# Reading a minibinder's interface with an imelysin-like protein

Target, an imelysin-like domain-containing protein from Actinomyces graevenitzii: MALICASVLTGCSSGTPKAGTINTQPASDGCAAMDKVYVSALKESSTGKTFSSLPKDASPEVKQASWQAFTVTLNTDYRAKFTKAAAKDKTAQAALGALGTYATLSAQISDGKLSEFANPTQAEADLKIGRTPTPNPTYVQAVNKLADAGATLAKCMPHWPVAF

Starting minibinder, 91 residues: NSSSSSLSKKGQEKRIKRFKKRKKIKKKLKDLVKKLKKKIKKIEGKDKKSKRDKKRLKTLKKELKKVKKVLEIPTKAMQFIKGILGVDFDD

Folding the sequences together gives this model.
């Protein structure tokens, strides 16, 4: 009699402690491994140390610039470690893709490669006279993708972006 | 060089300037929202509204909707730093 193993107890459960089943990791071991890589990078990398040691009263602008430098480090120096952590776990593989998207778009936005408005000169004139400037749809799309990538990372890695 | 996308101090200063500029744009859009809301409230508070008042109210509400939509752009671009401000690592 081959109980389905589990059946054990009758009825198998799909029940709550499905935790007791073979499929034990609902969120993902790969995400936990990625989170360890993230925390290590924050503590050990030059850009991570710079970001995490900023004074409490550092301006939001300085904090953002330091954060962006750190995200470049994550997607370059730590990319291989993240890839290894994400192996064999589809949830973590999605987060790995989100990390690449996040770092790329964050860099494009921070480096000024995407204009916020279709015509930046006209947008300045519009704001002076109280008119609504016309957004750049490419920039809007990039910001939305950045936000979506950040949400995916936060679901996967508990410390992302930082323990809020 | 490359664009100052490097991790150099000069590259970081340029990023800080861009963030400050985006912050100023967000503030101007918020101020525009406040001004439009104030004008709308003044007209809505009238006991009697002329035909011109009703037409002006329609125009102001349409413009307010546009400004709120544009304001979402800098707000989303800044969202990811909100939690950064409170981080404290003990180790």
């Amino acid at each position: 009699m081959a109980l389905i193993c589990a059946s054990v107890l009758t009825g198998c459960s799909s029940g709550t402690p499905k935790a007791g089943t073979i499929n034990t990791q609902p969120a993902s071991d790969g995400c936990a491994a990625m989170d360890k890589v993230y925390v290590s990078a924050l503590k050990e990398s030059s850009t991570g140390k710079t970001f995490s040691s900023l004074p409490k009263d550092a301006s939001p602008e300085v904090k953002q610039a330091s954060w962006q430098a750190f995200t470049v480090t994550l997607n370059t120096d730590y990319r291989a470690k993240f890839t290894k952590a994400a192996a064999k776990d589809k949830t973590a593989q999605a987060a790995l893709g989100a990390l690449g998207t996040y770092a790329t778009l964050s860099a494009q936005i921070s480096d000024g490669k995407l204009s916020e408005f279709a015509n930046p000169t006209q947008a300045e004139a519009d704001l002076k006279i109280g008119r609504t400037p016309t957004p750049n749809p490419t920039y809007v799309q990039a910001v939305n993708k950045l936000a979506d990538a950040g949400a995916t990372l936060a679901k996967c890695m508990p410390h992302w972006p930082v323990a809020f | 060089n490359s664009s100052s996308s490097s991790l150099s101090k000069k590259g970081q200063e340029k990023r800080i300037k861009r963030f400050k500029k985006r912050k100023k744009i967000k503030k101007k859009l918020k101020d525009l929202v406040k001004k439009l809301k104030k004008k709308i409230k003044k007209i809505e508070g009238k006991d009697k509204k002329s035909k011109r008042d009703k037409k002006r109210l329609k125009t102001l509400k349409k413009e307010l909707k546009k400004v709120k939509k544009v304001l979402e752009i800098p707000t989303k671009a800044m969202q990811f730093i909100k939690g950064i401000l409170g981080v404290d690592f003990d180790d």

The site combines a target helix carrying E61, Q64 and A65, an acidic stretch around D111 and E116, and a loop from G130 to P135 that leads into another helix. The binder meets it mainly through helices 2 and 3.

All structures and outcomes here are computed rather than measured, with each mutant's effect inferred from how a structure prediction rates its interface. Every mutant is built on, and compared with, the parent, meaning the best design so far. Swaps always refer to the binder.

## The target's G130–P135 loop and its surroundings

What does R22D/L32Q/V70A do to the starting design?

Result: Predicted binding is far weaker. In the parent, binder R22 hydrogen-bonds to the backbone of target I109 and pairs with E116, while binder L32 and V70 rest against the loop. The mutant cannot be placed reliably, so charge repulsion and lost nonpolar packing are only possible causes.

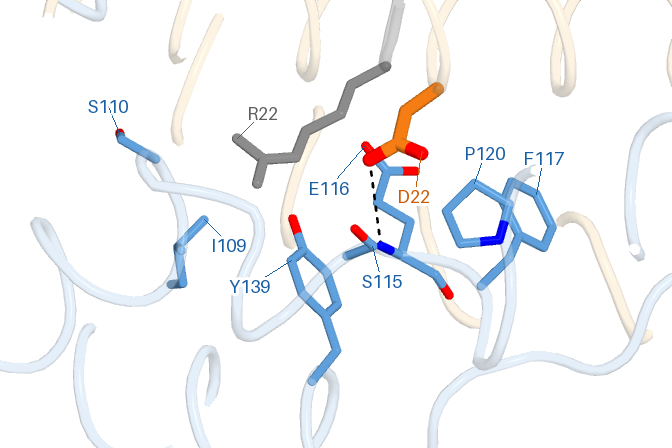
R22D beside target I109 and E116, with the old side chain gray, the new one orange and target residues blue. Only one of the repeated predictions is pictured each time, with dashes for its possible hydrogen bonds; the text goes by what most predictions agree on, which may be fewer bonds.

How does V70K/I81L compare?

Result: It scores far below the parent, again without a trustworthy pose. Binder V70 had touched target T132 and P135, and binder I81 target Q64. A long, charged lysine may suit the valine's spot poorly, though I81L could contribute.

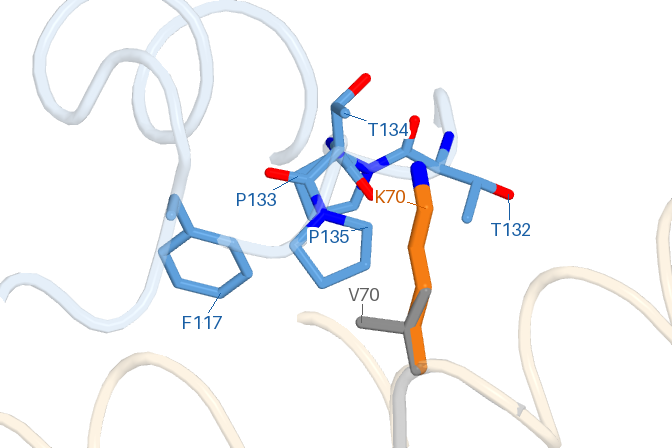
V70K, laid onto the parent's pose, near target F117, T132 and P135.

What follows from L7M/L32M/E63L?

Result: This is a poorer predicted binder. Binder residue 7 moves from target A69 to T47, M32 adds target R131, and L63 cannot make glutamate's hydrogen bonds to target T132. The pose shifts, pulling binder Q12 off target A65. No single swap can be blamed.

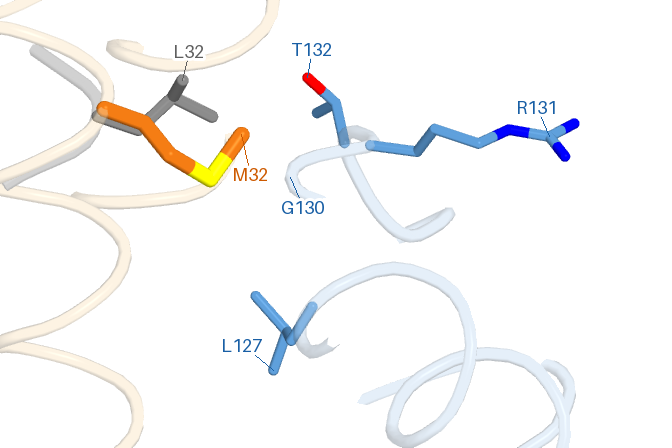
L32M beside target G130 and R131.

## Helix 2 and the target's acidic residues

What is the effect of K23R/K28R?

Result: The pair is predicted to strengthen binding and is carried forward. Binder R23 keeps the salt bridge to target E61 and also reaches P60. Binder R28 stays on target L127 and gains a salt bridge to E124. Arginine's longer reach and broad charged tip plausibly help.

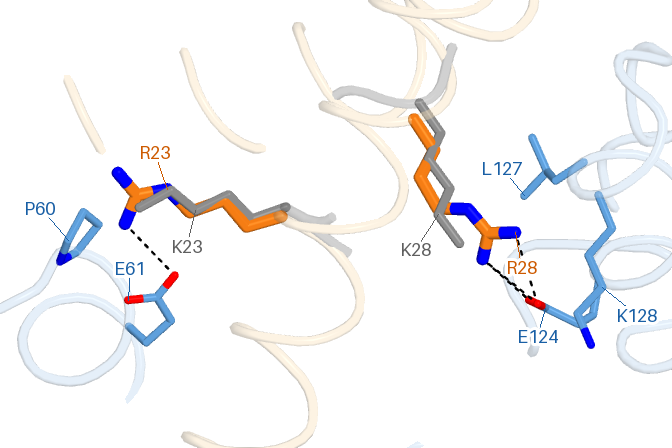
K23R and K28R with target P60, E61, E124 and L127.

Where does R15E/I84V stand?

Result: It scores below the parent. Binder V84 keeps the isoleucine's partners, target F51, W67 and P161. Binder E15 hydrogen-bonds to target S110 but loses arginine's hydrogen bond to target Q68 and salt bridge to D111, and binder Q12 leaves target A65 as the pose shifts. An acid placed near target D111 seems the likelier problem.

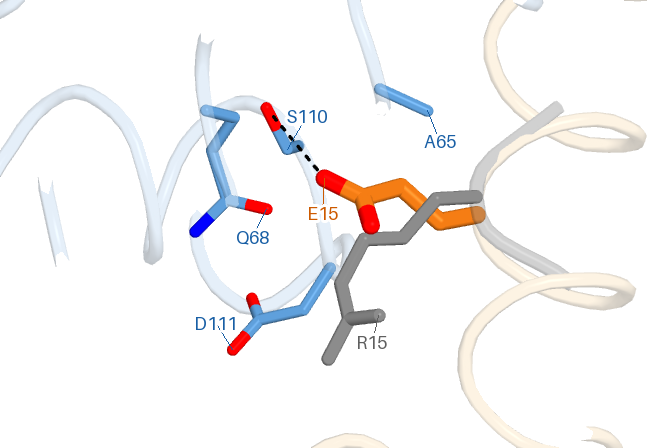
R15E among target Q68, S110 and D111.

## The middle of helix 2 and the end of helix 3

How does R22M/F80L/D90N fare?

Result: Predicted binding is stronger, and this mutant becomes the parent. Binder M22 gives up arginine's polar bonds but still lies against target I109. In a shifted pose, L80 trades the ring's packing on target W67 and Y102 for L146 and A147, and its backbone hydrogen-bonds to target Y102. Binder residue 90 has no lasting contact either way. A better nonpolar fit may explain the gain.

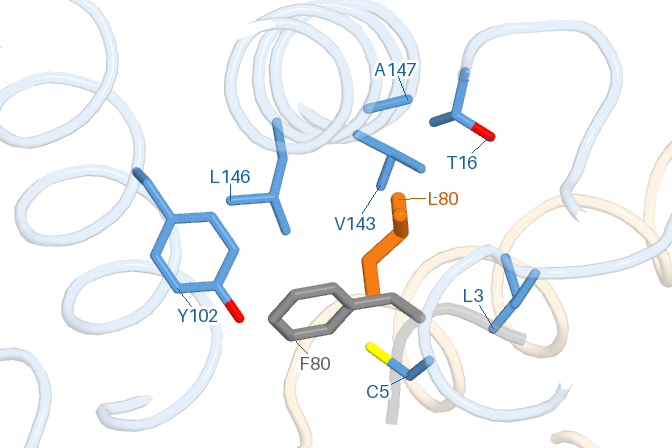
F80L near target Y102, L146 and A147.

What happens with R18N/V67A/K82M?

Result: The combination is predicted to be advantageous and becomes the parent. Binder K82 only grazed the target, whereas uncharged M82 settles against target P60, K63 and Q64. N18 replaces arginine's broader packing with a hydrogen bond to the backbone of target S110, and A67 nearly lets go of target T132. The pose shifts, and binder R15 regains a salt bridge to target D111 that the previous step had lost. The credit cannot be divided.

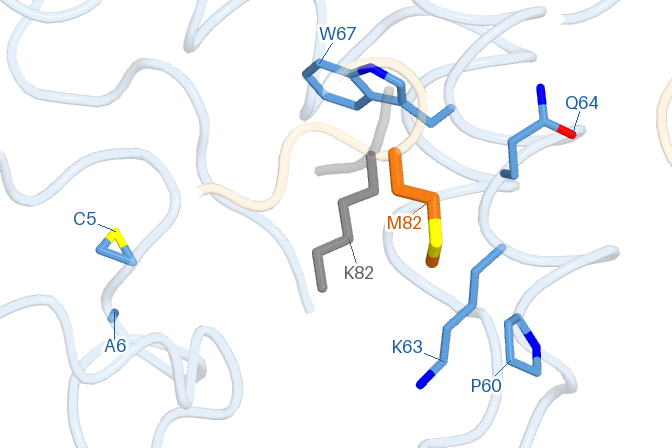
K82M with target P60, K63 and Q64.

## The flanks and the start of helix 2

Does L7N/I84V change the prediction?

Result: It is predicted to be tolerated, without gain, so the parent stays. Binder N7 keeps target A69 and V72 and adds a hydrogen bond to the A69 backbone. V84 finds target F164, where I84 had no stable partner. Extra contacts need not mean a better design.

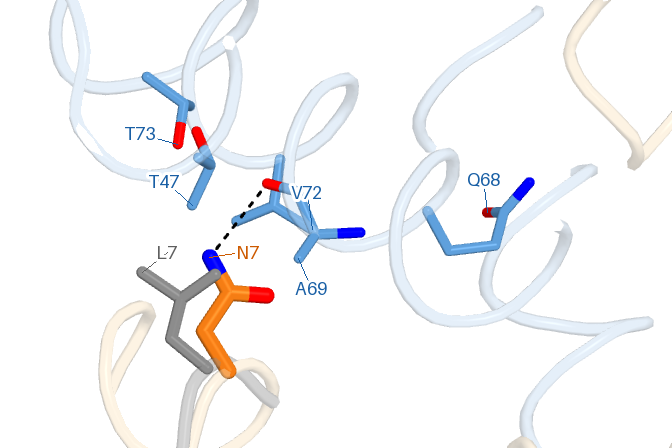
L7N beside target A69 and V72.

What about I16E/E63N/Q79K?

Result: Predicted binding is about the same, despite a shifted pose. Binder E16 still touches target E61 and adds V62, while binder residue 79 remains without a partner. N63 loses the hydrogen bonds to target T132, suggesting that they are dispensable.

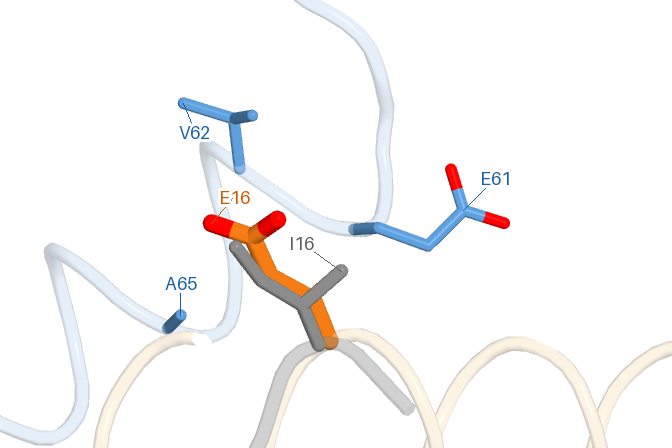
I16E near target E61 and V62.

How does the design respond to R15T/L32P/K76E?

Result: These swaps are predicted to be very damaging. Binder T15 retains only target A65, losing Q68, S110 and the D111 salt bridge. E76 scarcely reaches target V143, and binder Q12 leaves target A65 as the pose moves. P32 still meets the target's loop, but proline lacks a backbone hydrogen-bond donor and may distort helix 2.

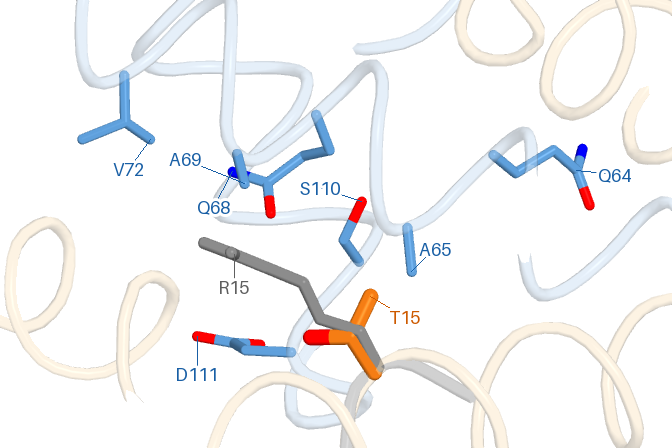
R15T among target A65, Q68, S110 and D111.

What comes of Q12N/I84R?

Result: It scores about level with the parent. The shorter N12 loses the hydrogen bond to the backbone of target A65 yet stays against that residue, and R84 picks up target P161. That hydrogen bond therefore appears inessential.

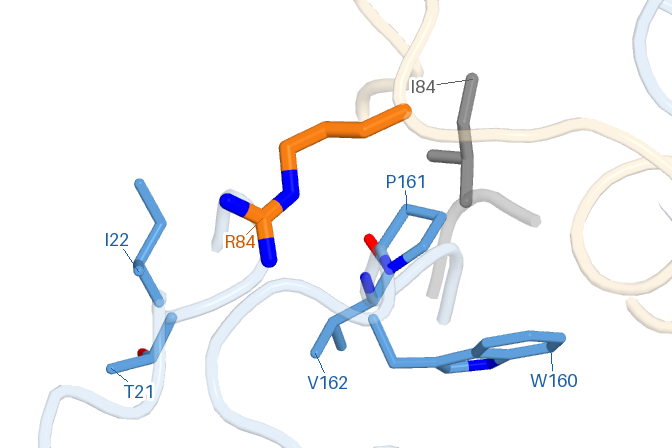
I84R near target P161, with the parent laid onto the mutant's pose.

What does R15E/R23A/A77T do?

Result: This is a much poorer predicted binder. E15 loses the salt bridge to target D111, and A23 the one to target E61. The binder repositions, with residue 77 leaving target Y139 and V143 to hydrogen-bond with target Q64, and binder Q12 again losing target A65. Every mutant replacing R15 has scored lower, which implicates that position without isolating it.

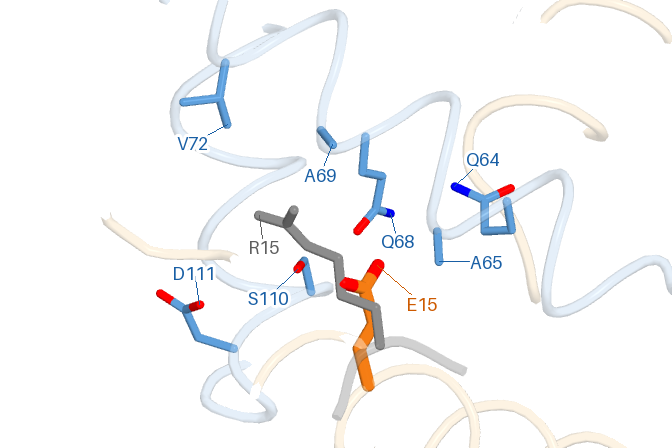
R15E with target A65, S110 and D111.

## Around target E61 and P161

How does K14V/R23H compare?

Result: Predicted binding is essentially unchanged. Binder V14 touches target D111 as lysine did, while H23 loses target E61. The salt bridge from binder R23 seems to matter little in this parent.

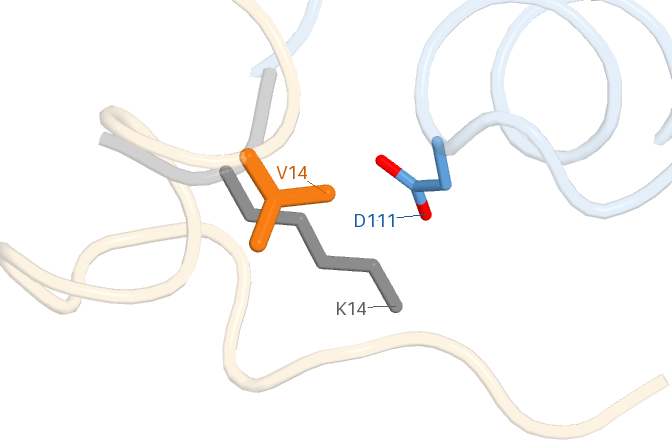
K14V beside target D111.

What is predicted for K66H/L85E?

Result: The pair is predicted to be neutral. Binder H66 stays on target T132, though binder E63 loses its hydrogen bonds there. E85 gives up target P161 and only brushes V162, so the leucine's packing appears to contribute little.

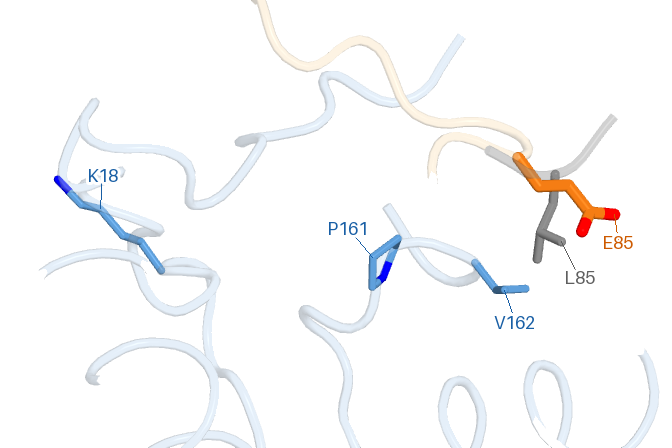
L85E near target P161 and V162.

Where does L7Q/R23A/M82R land?

Result: It scores about the same as the parent. Q7 loses target A69 and V72, A23 loses target E61, and R82 keeps only target Q64. The contacts do not explain why these losses cost so little. They do caution against crediting M82 alone for the earlier gain, or blaming R23A alone for the earlier drop.

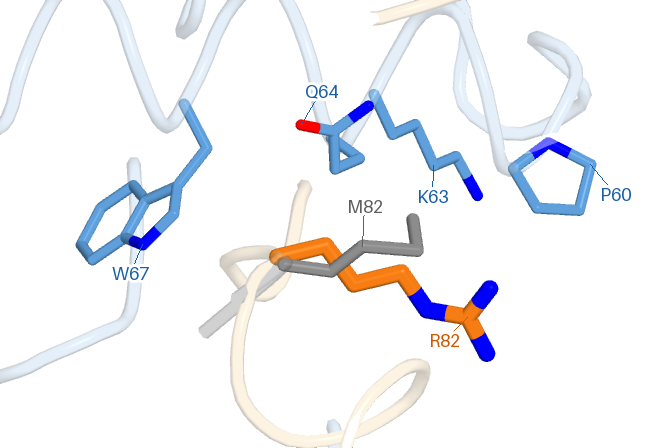
M82R with target P60, K63 and Q64.

What is the effect of K14R/R23M/L36Q?

Result: These swaps are predicted to be tolerated, and the parent stays. Binder M23 lies against target E61 without a salt bridge, R14 just skims target D111, and binder residue 36 remains marginal. Binder E63 again loses its hydrogen bonds to target T132 at no evident cost.

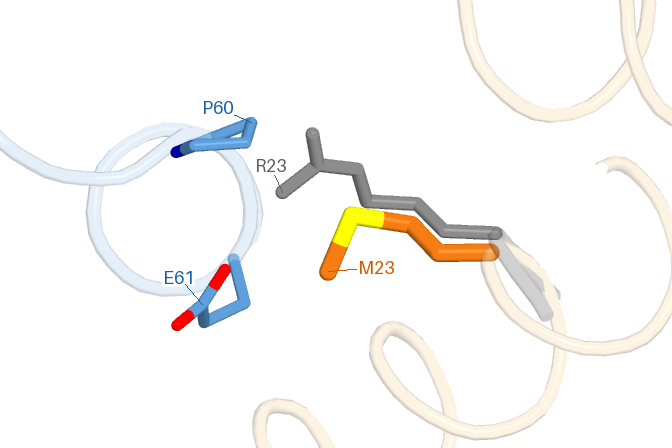
R23M beside target P60 and E61.

## The whole interface

The best design carries R18N/R22M/K23R/K28R/V67A/F80L/K82M/D90N. It scores far above the start, and its interface is modelled with confidence.

Final sequence: NSSSSSLSKKGQEKRIKNFKKMRKIKKRLKDLVKKLKKKIKKIEGKDKKSKRDKKRLKTLKKELKKAKKVLEIPTKAMQLIMGILGVDFND

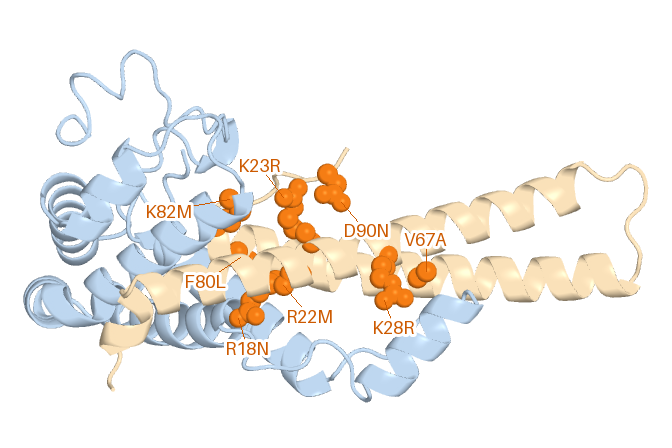
The final complex, with the target pale blue, the binder pale orange and side chains that differ from the start as orange spheres.

Since every mutant combines swaps, the target's preferences are inferences. The predictions favor arginine at binder position 15, facing target Q68, S110 and D111, and a residue at binder position 12 that stays against target A65. They also favor keeping nonpolar L32 and V70 on the target's G130–P135 loop.

The predicted gains came with binder R28 reaching target E124, M22 on target I109, L80 on target L146 and A147, and N18 bonding to the backbone of target S110. Binder positions 7, 14, 23, 63, 82, 84 and 85 appear more permissive. The predictions argue against an acidic or short side chain at 15, glutamine, methionine or proline at 32, and alanine or lysine at 70.